Engineer: The target is a bacterial intracellular protease/amidase: MNEHENIIRRQPKHMYPKKRVLCLVSNASLLHGISVGFFAEEMTRPFFDFIQAGYDVDLCSPKGGEVKFDAHSDPENPDGAYPNDLISIGFRHHNVFGKLLQNSKTIEEIDINNYDAVCVAGGGAPLLTFKDDEKLHKLIADFYEAGKITCLICHGTSLLLWVKLSNGKLLADGKTWTGFADSEEDIINKMFGMTVNDYTIETEARKNPNTKFEVAGPLEPFAVRDGRLITAQQQHSSFLASQLVIEALSE

The starting binder is a nanobody: EVQLVESGGGLVQPGGSLTLSCAASGFTVSDYAFAWYRQAPGKKRELVAGITSAGFTFYMDSVKGRFTISRDNAKNSVYLQMNSLRAEDTAVYYCARYDLSRYRSSNEPDSWGQGTLVTVSS

Predicted complex (target, then binder):
């Protein structure tokens, strides 16, 4: 009995089908002449948290191919703010996972039936590149309508301003959610000495009386789960977001 | 009390080898991520290698192929095997712990050792 139990414990931890999570990031763009991409920790932290939970994890972007950390979030940018981000440095220098930054899947390649959840990072590019991307909007709607866990972080939560379900109503309708706060946009505007974004998530979200948008203080960890929808305020909320996804997938 | 104590530093010839140890007390190493950092005189402290709680390892390009980070849960210790040492590897080496279960970003180590000096000199 005990020898058979010891032998079983030496086999792979999960002998049954694993959970599989899709991490989704924006492609790089220019904002006021500055290269912007996705916020490093908002992808790399959930990615490794999911790997540590025993899940398979893939990386995609709307255009596929090369994806870039926001300069501010890049631990190896001398002008960045997060020089000791171990997980993001580790991701880039990992012999297998680092290659994903050069060769992300396109959203057209994604078969949602292969995944249990999608986790969308924010950063500087999403407010620019997600707004009019109808294929991305449909992918997110399809994930949600298929019963998958949908997790959005920081500026990735901007998708809830636009994504409609097959019934024509916003995914966010009737939901409690969070996203990048106006108080955090103020910090970014101070840093750049200008109003950086043409619109902000909190201001637009509060125009819709059919949702309940909530934020904590600026740069405070905060995430919200409403059924299959998980949202997180900013980069310091990445762990909370991944833990809520893991909890939901364990139910 | 959480403590990290590095040892194994010393003087070594170019091309030589050293093994650094980071002995942990007050907590179980298997629950944390670790990194080795180094600081040469007049330079910024720089990351050398890391290991996550799940056992993923990574190495900065300057040491890849020469250094190996490892963890021994039974001895509650983390190691850095350094082979093919070069003069530019001369530095004080620090072990750092990361608590990746915290709400806030994992971009700050929460504990450091006092360091061990490695001198590579002919």
């Amino acid at each position: 009995m005990n020898e058979h139990e010891n032998i079983i414990r030496r086999q792979p931890k999960h002998m049954y089908p694993k959970k599989r999570v899709l991490c989704l990031v924006s492609n790089a763009s220019l904002l006021h002449g500055i290269s912007v991409g996705f916020f490093a920790e908002e992808m790399t932290r959930p990615f490794f948290d999911f790997i540590q939970a025993g899940y398979d994890v893939d990386l995609c972007s709307p255009k596929g191919g090369e994806v870039k950390f926001d300069a501010h979030s890049d631990p190896e940018n001398p002008d960045g703010a997060y020089p000791n981000d171990l997980i993001s440095i580790g991701f880039r220098h990992h012999n297998v996972f680092g290659k994903l930054l050069q060769n992300s899947k396109t959203i057209e390649e994604i078969d949602i039936n292969n995944y249990d959840a999608v986790c969308v990072a924010g950063g500087g590019a999403p407010l620019l590149t997600f707004k009019d991307d109808e294929k991305l909007h449909k992918l997110i709607a399809d994930f949600y309508e298929a019963g998958k866990i949908t997790c959005l972080i920081c500026h990735g939560t901007s998708l809830l301003l636009w994504v409609k379900l097959s019934n024509g109503k916003l995914l966010a309708d009737g939901k409690t959610w969070t996203g990048f706060a106006d108080s955090e946009e103020d910090i970014i505007n101070k840093m750049f000495g200008m109003t950086v974004n043409d619109y902000t998530i909190e201001t637009e979200a509060r125009k819709n009386p059919n949702t309940k948008f909530e934020v904590a203080g600026p740069l405070e960890p905060f995430a919200v789960r409403d059924g299959r929808l998980i949202t997180a305020q900013q980069q310091h909320s990445s762990f909370l977001a991944s833990q809520l996804v893991i909890e939901a997938l364990s139910e | 009390e959480v403590q990290l104590v590095e040892s194994g530093g010393g003087l070594v010839q170019p091309g030589g080898s050293l093994t650094l140890s980071c002995a942990a007390s007050g907590f179980t190493v298997s629950d944390y991520a670790f990194a080795w950092y180094r600081q040469a005189p007049g330079k910024k402290r720089e990351l050398v290698a890391g290991i996550t709680s799940a056992g993923f390892t990574f190495y900065m390009d300057s040491v890849k192929g020469r250094f190996t980070i490892s963890r021994d849960n039974a001895k509650n210790s983390v190691y850095l095997q350094m082979n093919s040492l070069r003069a530019e590897d001369t530095a004080v080496y620090y072990c750092a712990r990361y608590d990746l279960s915290r709400y806030r970003s994992s971009n700050e180590p929460d504990s450091w050792g006092q360091g061990t000096l490695v001198t590579v000199s002919s």

How does it sit?

Analyst: Every structure and every effect on binding discussed here is computed, not measured. Numbering is sequential along each chain, not an antibody scheme, and residues are the binder's unless I assign them to the target.

CDR2 lies against target Gln52, Leu86, Gly90, His94 and Phe97. Framework Leu47, Met60 and Lys64 add contacts around target Leu86, Ile89 and His93. CDR3 reaches from target Tyr82 and Asn84 across Glu41 and Arg45 to Pro221 and Leu240.

Engineer: What happens with p.Phe56Ile and p.Asn107Tyr?

Analyst: Phe56 in CDR2 rests on target His94 and Phe97, and Asn107 in CDR3 on target Tyr82. The mutant scores above the start and becomes the parent sequence. Ile56 keeps only target His94, but Tyr107 hydrogen-bonds to target Glu41 and lies against Tyr82, Asp85 and His236. The ring probably fills space that asparagine leaves open, though either mutation could contribute.

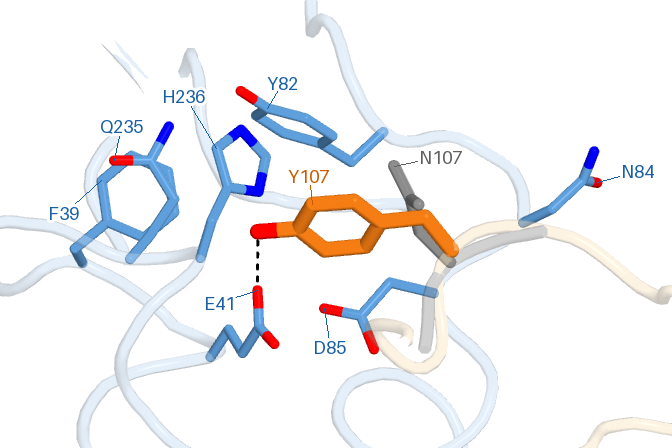
The p.Asn107Tyr site, old side chain gray and new orange, with target residues including Glu41, Tyr82 and His236 in blue. Here and below, any dashes link polar atoms that lie close in one sampled model; the text counts only contacts that most of the models share.

Engineer: And p.Ser106Val with p.Tyr107Val?

Analyst: Next to Tyr107 and its new contacts, Ser106 hydrogen-bonds to target Asp85, pairs backbones with Leu86 and touches Ile87. The calculation strongly disfavors this mutant. Val106 only grazes target His236, and Val107 meets target Asp85 and Leu86 without bonding to Glu41. Short, branched side chains lacking hydroxyls seem poorly suited to this polar patch.

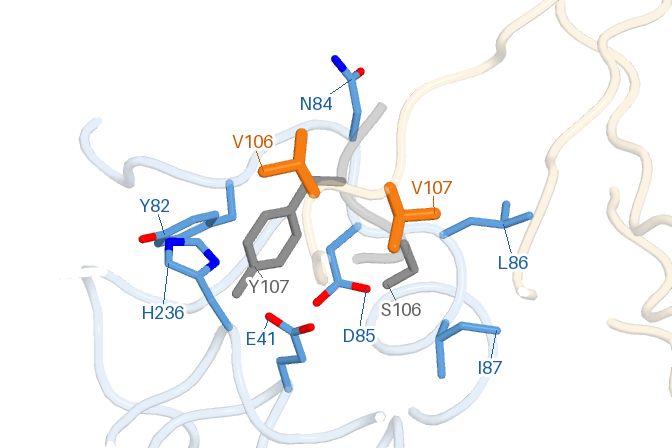
Mutations p.Ser106Val and p.Tyr107Val with target Glu41, Asp85, Leu86 and His236.

Engineer: How about p.Thr28Arg and p.Tyr98Trp?

Analyst: Thr28 in CDR1 has no stable contact, while Tyr98 in CDR3 touches target Leu86 and hydrogen-bonds to the Asn84 backbone. The pair scores below the parent sequence. Trp98 keeps both interactions and Arg28 stays unengaged, so the contacts do not explain the drop.

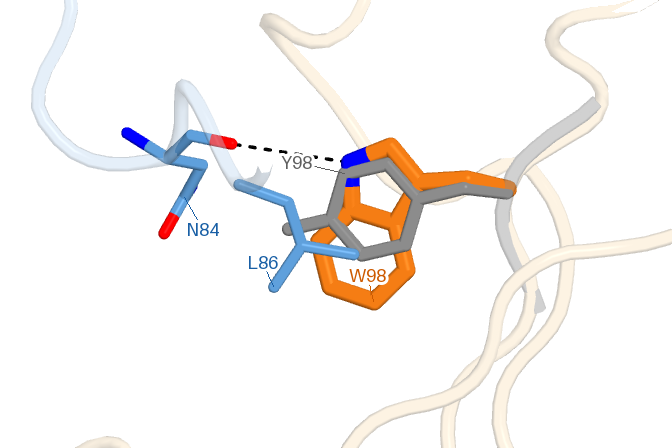
Mutation p.Tyr98Trp beside target Asn84 and Leu86.

Engineer: What about p.Tyr98Gln with p.Tyr107Leu?

Analyst: These tyrosines hydrogen-bond to target Asn84 and Glu41, respectively. This mutant is predicted to bind far worse. Gln98 still touches target Leu86, and Leu107 target Glu41 and Asp85, but both bonds vanish, as does Ser106's backbone pairing. The tyrosines may help hold the loop in position.

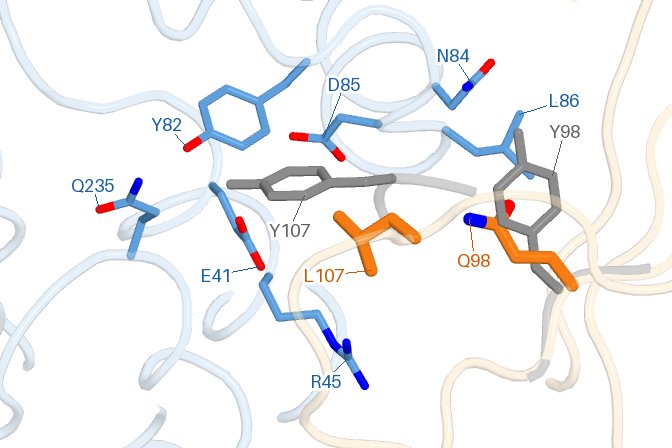
Mutations p.Tyr98Gln and p.Tyr107Leu with target Glu41, Asn84, Asp85 and Leu86.

Engineer: In CDR2, what do p.Ile56Ser and p.Phe58Tyr do?

Analyst: Ile56 touches target His94, and Phe58 covers target Leu86, Gly90 and His93. The mutant scores far below the parent sequence. It cannot be placed reliably on the target, so its contacts are unknown. Added polarity may weaken a hydrophobic face, but that is tentative.

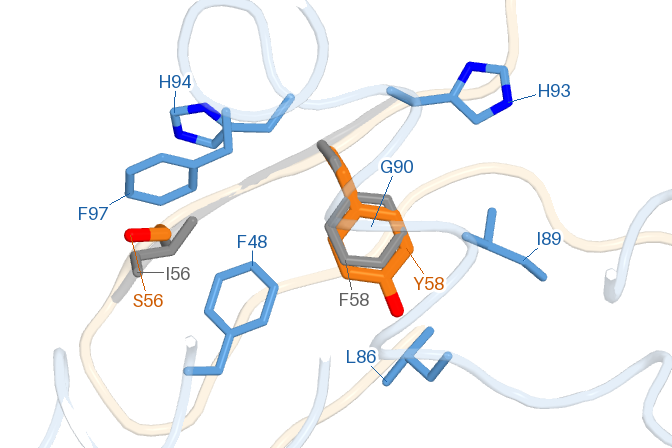
Mutations p.Ile56Ser and p.Phe58Tyr laid onto the parent sequence's pose, with target Leu86, Gly90, His93 and His94.

Engineer: And p.Tyr103Val with p.Ser105Arg in CDR3?

Analyst: Tyr103 leans on target Phe239, and Ser105 brushes target Arg45. The prediction is essentially unchanged, so the parent sequence stays. Val103 meets target Pro221 and Leu240, while Arg105 skims target Leu219, Glu220 and His236. Ser106 loses its backbone pairing, so gains and losses may cancel.

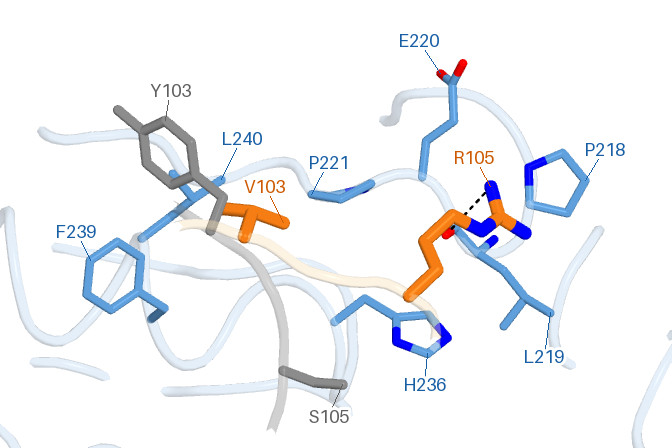
Mutations p.Tyr103Val and p.Ser105Arg near target Glu220, Pro221, Phe239 and Leu240.

Engineer: What comes of p.Asp31Arg and p.Thr52Phe?

Analyst: Asp31 in CDR1 has no lasting contact, and Thr52 in CDR2 only just reaches target Ile87. The calculation favors the mutant, and both mutations are carried forward. Phe52 settles against target Phe48, Leu86, Ile87 and Gly90, plausibly burying more hydrophobic surface. Arg31 finds no steady partner, although a charge effect cannot be excluded.

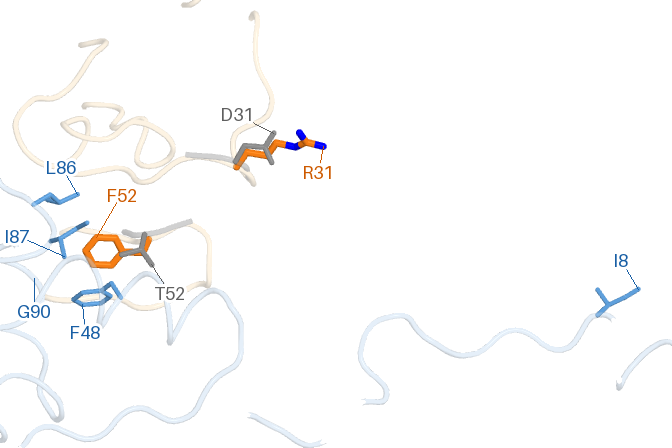
Mutations p.Thr52Phe and p.Asp31Arg with target Phe48, Leu86, Ile87 and Gly90.

Engineer: How do p.Ser106Ala and p.Glu108Asp fare?

Analyst: Ser106 engages target Asp85, Leu86 and Ile87, and nearby Glu108 hydrogen-bonds to target Asn84. The mutant scores about level with the parent sequence and is not kept. Asp108 preserves its bond, while Ala106 has no steady contact, suggesting that the serine is dispensable.

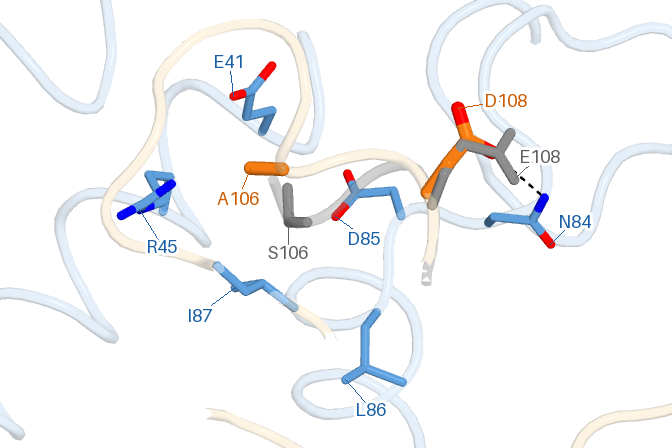
Mutations p.Ser106Ala and p.Glu108Asp with target Asn84, Asp85, Leu86 and Ile87.

Engineer: What if p.Ser106Ala comes with p.Tyr103Pro?

Analyst: Ser106 has those same contacts, and Tyr103 now lies against target Pro221 and His236. This mutant outperforms the parent sequence in silico and replaces it. Pro103 nestles against target Pro221, Phe239 and Leu240. Ala106 loses the bond to target Asp85 but keeps the Leu86 backbone pairing and Ile87 contact, while Tyr98 loses its hydrogen bond. Proline may stiffen the loop against a nonpolar patch, though its effect is not isolated.

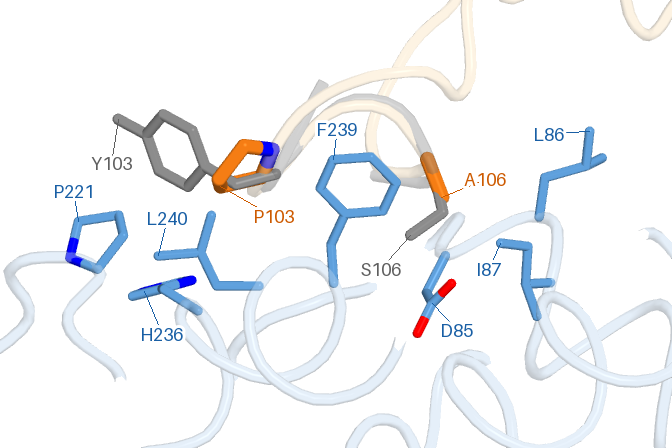
Mutations p.Tyr103Pro and p.Ser106Ala with target Leu86, Ile87, Pro221, Phe239 and Leu240.

Engineer: And p.Phe58Glu with p.Tyr59Asn?

Analyst: Phe58 sits over target Leu86, Gly90 and His93, the last of which Tyr59 grazes. Predicted binding is far worse. Asn59 still grazes that histidine, but Glu58 retains only target Gly90, and Ala54 and Ile56 lose contacts too. A carboxylate is probably costly to bury on this largely nonpolar surface.

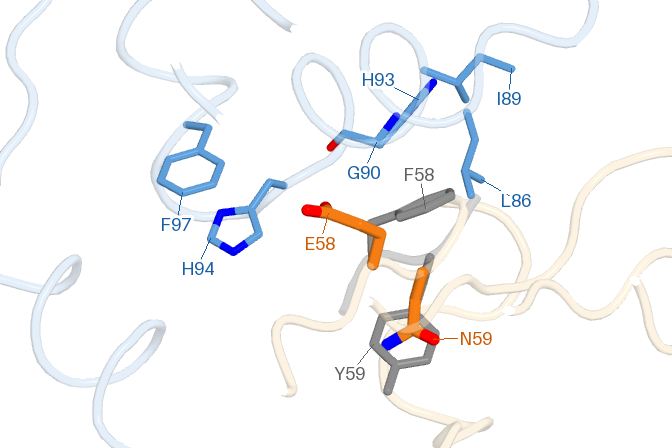
Mutations p.Phe58Glu and p.Tyr59Asn with target Leu86, Gly90 and His93.

Engineer: What about p.Leu100Gln and p.Tyr107Ser?

Analyst: Leu100 in CDR3 touches target Phe48 and Ile87, with a backbone bond to Arg45. Tyr107 now hydrogen-bonds to both target Glu41 and His236. The mutant underperforms in silico. Gln100 keeps only the backbone bond, and Ser107 offers just a backbone bond to target Asn84. Lost side-chain packing at both sites is a likely cause.

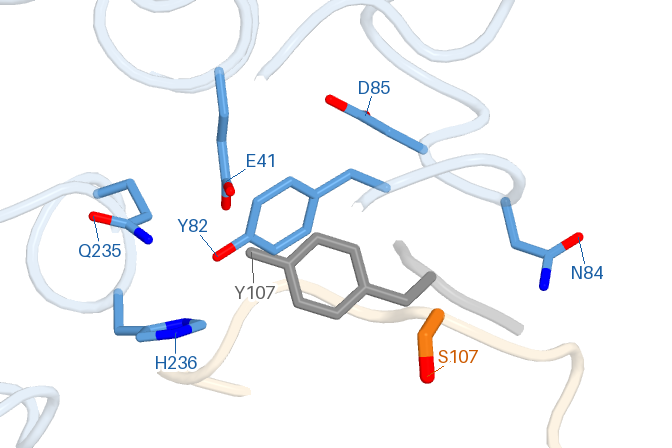
Mutation p.Tyr107Ser with target Glu41, Tyr82, Asn84 and His236.

Engineer: How does p.Phe52Met with p.Phe58Leu compare?

Analyst: Both rings touch target Leu86, with Phe52 also on target Phe48 and Ile87, and Phe58 on target Gly90 and His93. It scores below the parent sequence. Met52 keeps only target Ile87, and Leu58 only target Gly90. Hydrophobicity alone seems insufficient without the breadth of the rings.

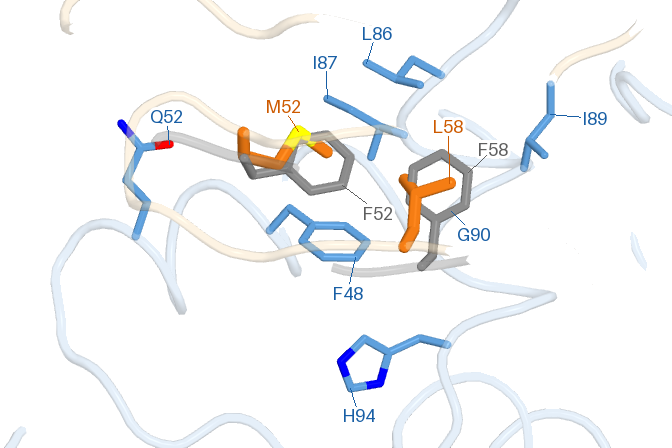
Mutations p.Phe52Met and p.Phe58Leu with target Phe48, Leu86, Ile87 and Gly90.

Engineer: And p.Ser53Thr with p.Ser101Leu?

Analyst: Ser53 in CDR2 hydrogen-bonds to target Gln52, and Ser101 in CDR3 skims target Arg45 and Phe239. The calculation has no real preference, so the parent sequence stands. Thr53 keeps the bond and Leu101 merely brushes target Phe239, apparently changing little.

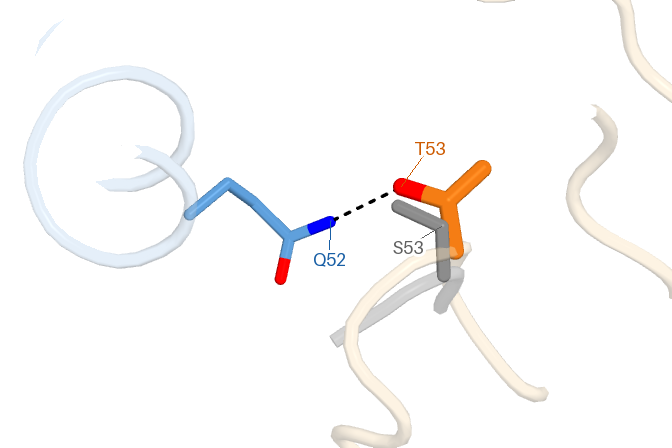
Mutation p.Ser53Thr beside target Gln52.

Engineer: What do p.Ala33Trp and p.Tyr98Trp give?

Analyst: Ala33 in CDR1 lightly touches target Leu86, where Tyr98 also rests. The mutant is predicted to bind worse. Trp98 keeps that contact and Trp33 reaches target Phe48 and Ile87, but Phe52 loses target Ile87, and Ala54 and Arg102 lose backbone bonds. The added bulk may crowd an occupied patch.

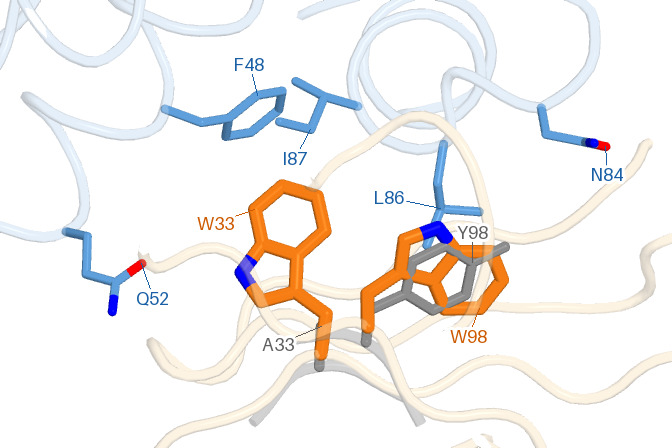
Mutations p.Ala33Trp and p.Tyr98Trp with target Phe48, Leu86 and Ile87.

Engineer: How about p.Phe52Thr and p.Tyr107Asn, restoring the starting residues?

Analyst: Phe52 covers target Phe48, Leu86 and Ile87, while Tyr107 engages target Glu41, Tyr82, Asp85 and His236. The reversion is disfavored by the calculation. Thr52 only grazes target Gln52, and Asn107 keeps just target Tyr82 and the Glu41 bond. That suggests at least one ring matters for the surface it covers.

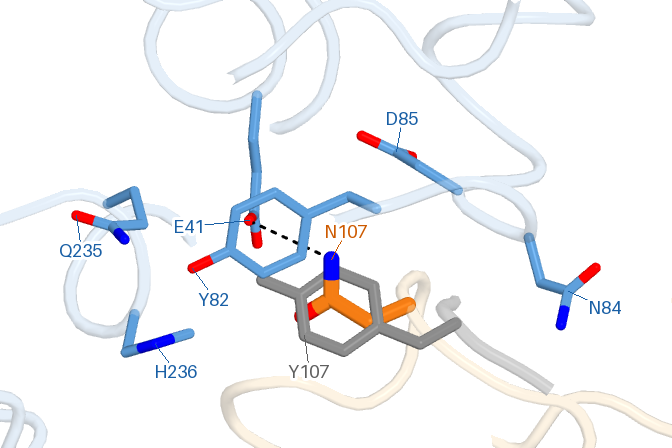
Mutation p.Tyr107Asn with target Glu41, Tyr82, Asp85 and His236.

Engineer: And p.Phe58Tyr with p.Tyr107Pro?

Analyst: Phe58 contacts target Leu86, Gly90 and His93, and Tyr107 bonds to target Glu41 and His236. The mutant underperforms by a wide margin in silico. Tyr58 keeps its contacts, whereas Pro107 scarcely reaches target Asn84, and Pro103 and Arg104 lose contacts. Proline may distort CDR3 here, though the new hydroxyl at 58 could also carry a cost.

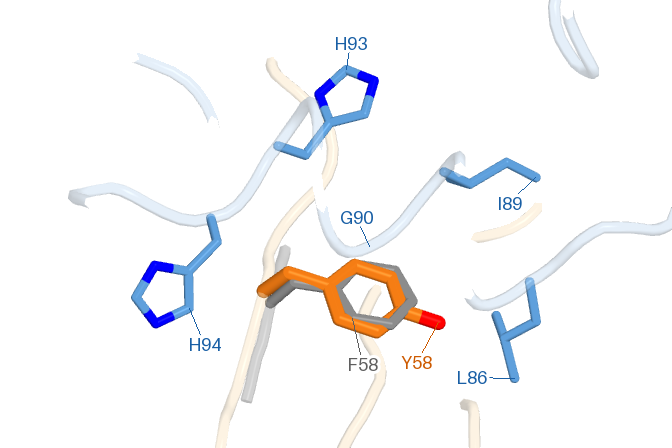
Mutation p.Phe58Tyr with target Leu86, Gly90 and His93.

Engineer: What happens with p.Tyr98Met and p.Ala106Met?

Analyst: Tyr98 touches target Leu86, and Ala106 pairs backbones with that residue and touches target Ile87. This mutant scores far below the parent sequence. Met98 keeps its contact, but Met106 disengages, and Ala54, Arg104 and Ser105 lose hydrogen bonds. A long side chain at 106 may not fit where the backbones meet.

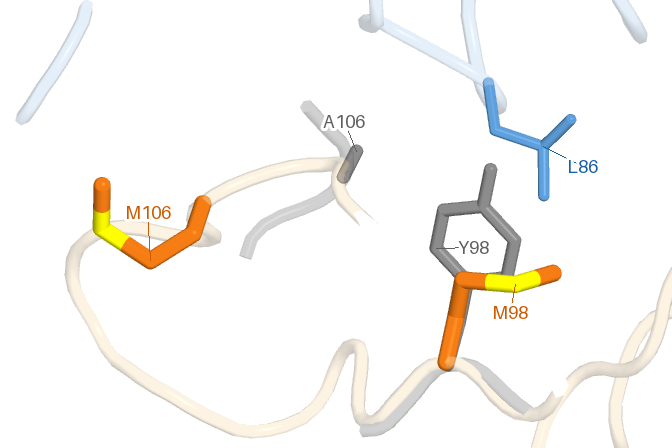
Mutations p.Tyr98Met and p.Ala106Met near target Leu86, with the parent sequence laid onto the mutant's pose.

Engineer: Which design comes out best overall?

Analyst: The one carrying p.Asp31Arg, p.Thr52Phe, p.Phe56Ile, p.Tyr103Pro, p.Ser106Ala and p.Asn107Tyr. It scores far above the start, with a confidently predicted interface. Its sequence is: EVQLVESGGGLVQPGGSLTLSCAASGFTVSRYAFAWYRQAPGKKRELVAGIFSAGITFYMDSVKGRFTISRDNAKNSVYLQMNSLRAEDTAVYYCARYDLSRPRSAYEPDSWGQGTLVTVSS

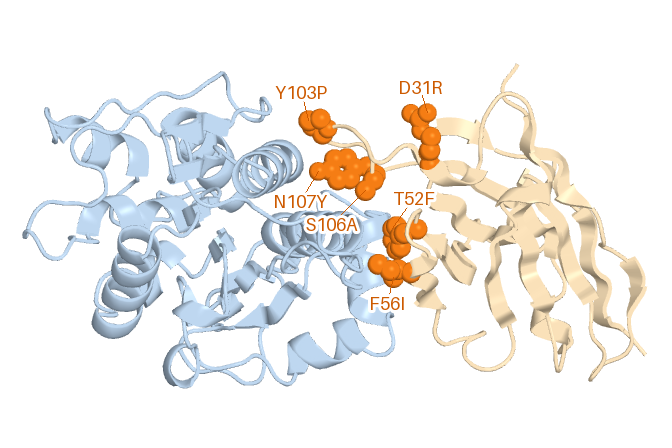
The final complex, target pale blue and binder pale orange, with side chains that differ from the start as orange spheres.

Engineer: So what does this target want from a binder?

Analyst: The predictions favor broad nonpolar cover around target Phe48, Leu86, Ile87 and Gly90, supplied by Phe52 and Phe58 with Ile56, Tyr98 and Leu100. They also favor Tyr107, combining a ring with hydrogen bonds to target Glu41 and His236, a compact proline at 103 against target Pro221, Phe239 and Leu240, and a small residue at 106 that lets the backbones pair.

Mutants with polar or non-aromatic replacements at 52 or 58, larger residues at 33 or 106, or replacements for Tyr98 or Tyr107 are disfavored. Because the mutations come in pairs, each single-position preference remains an inference.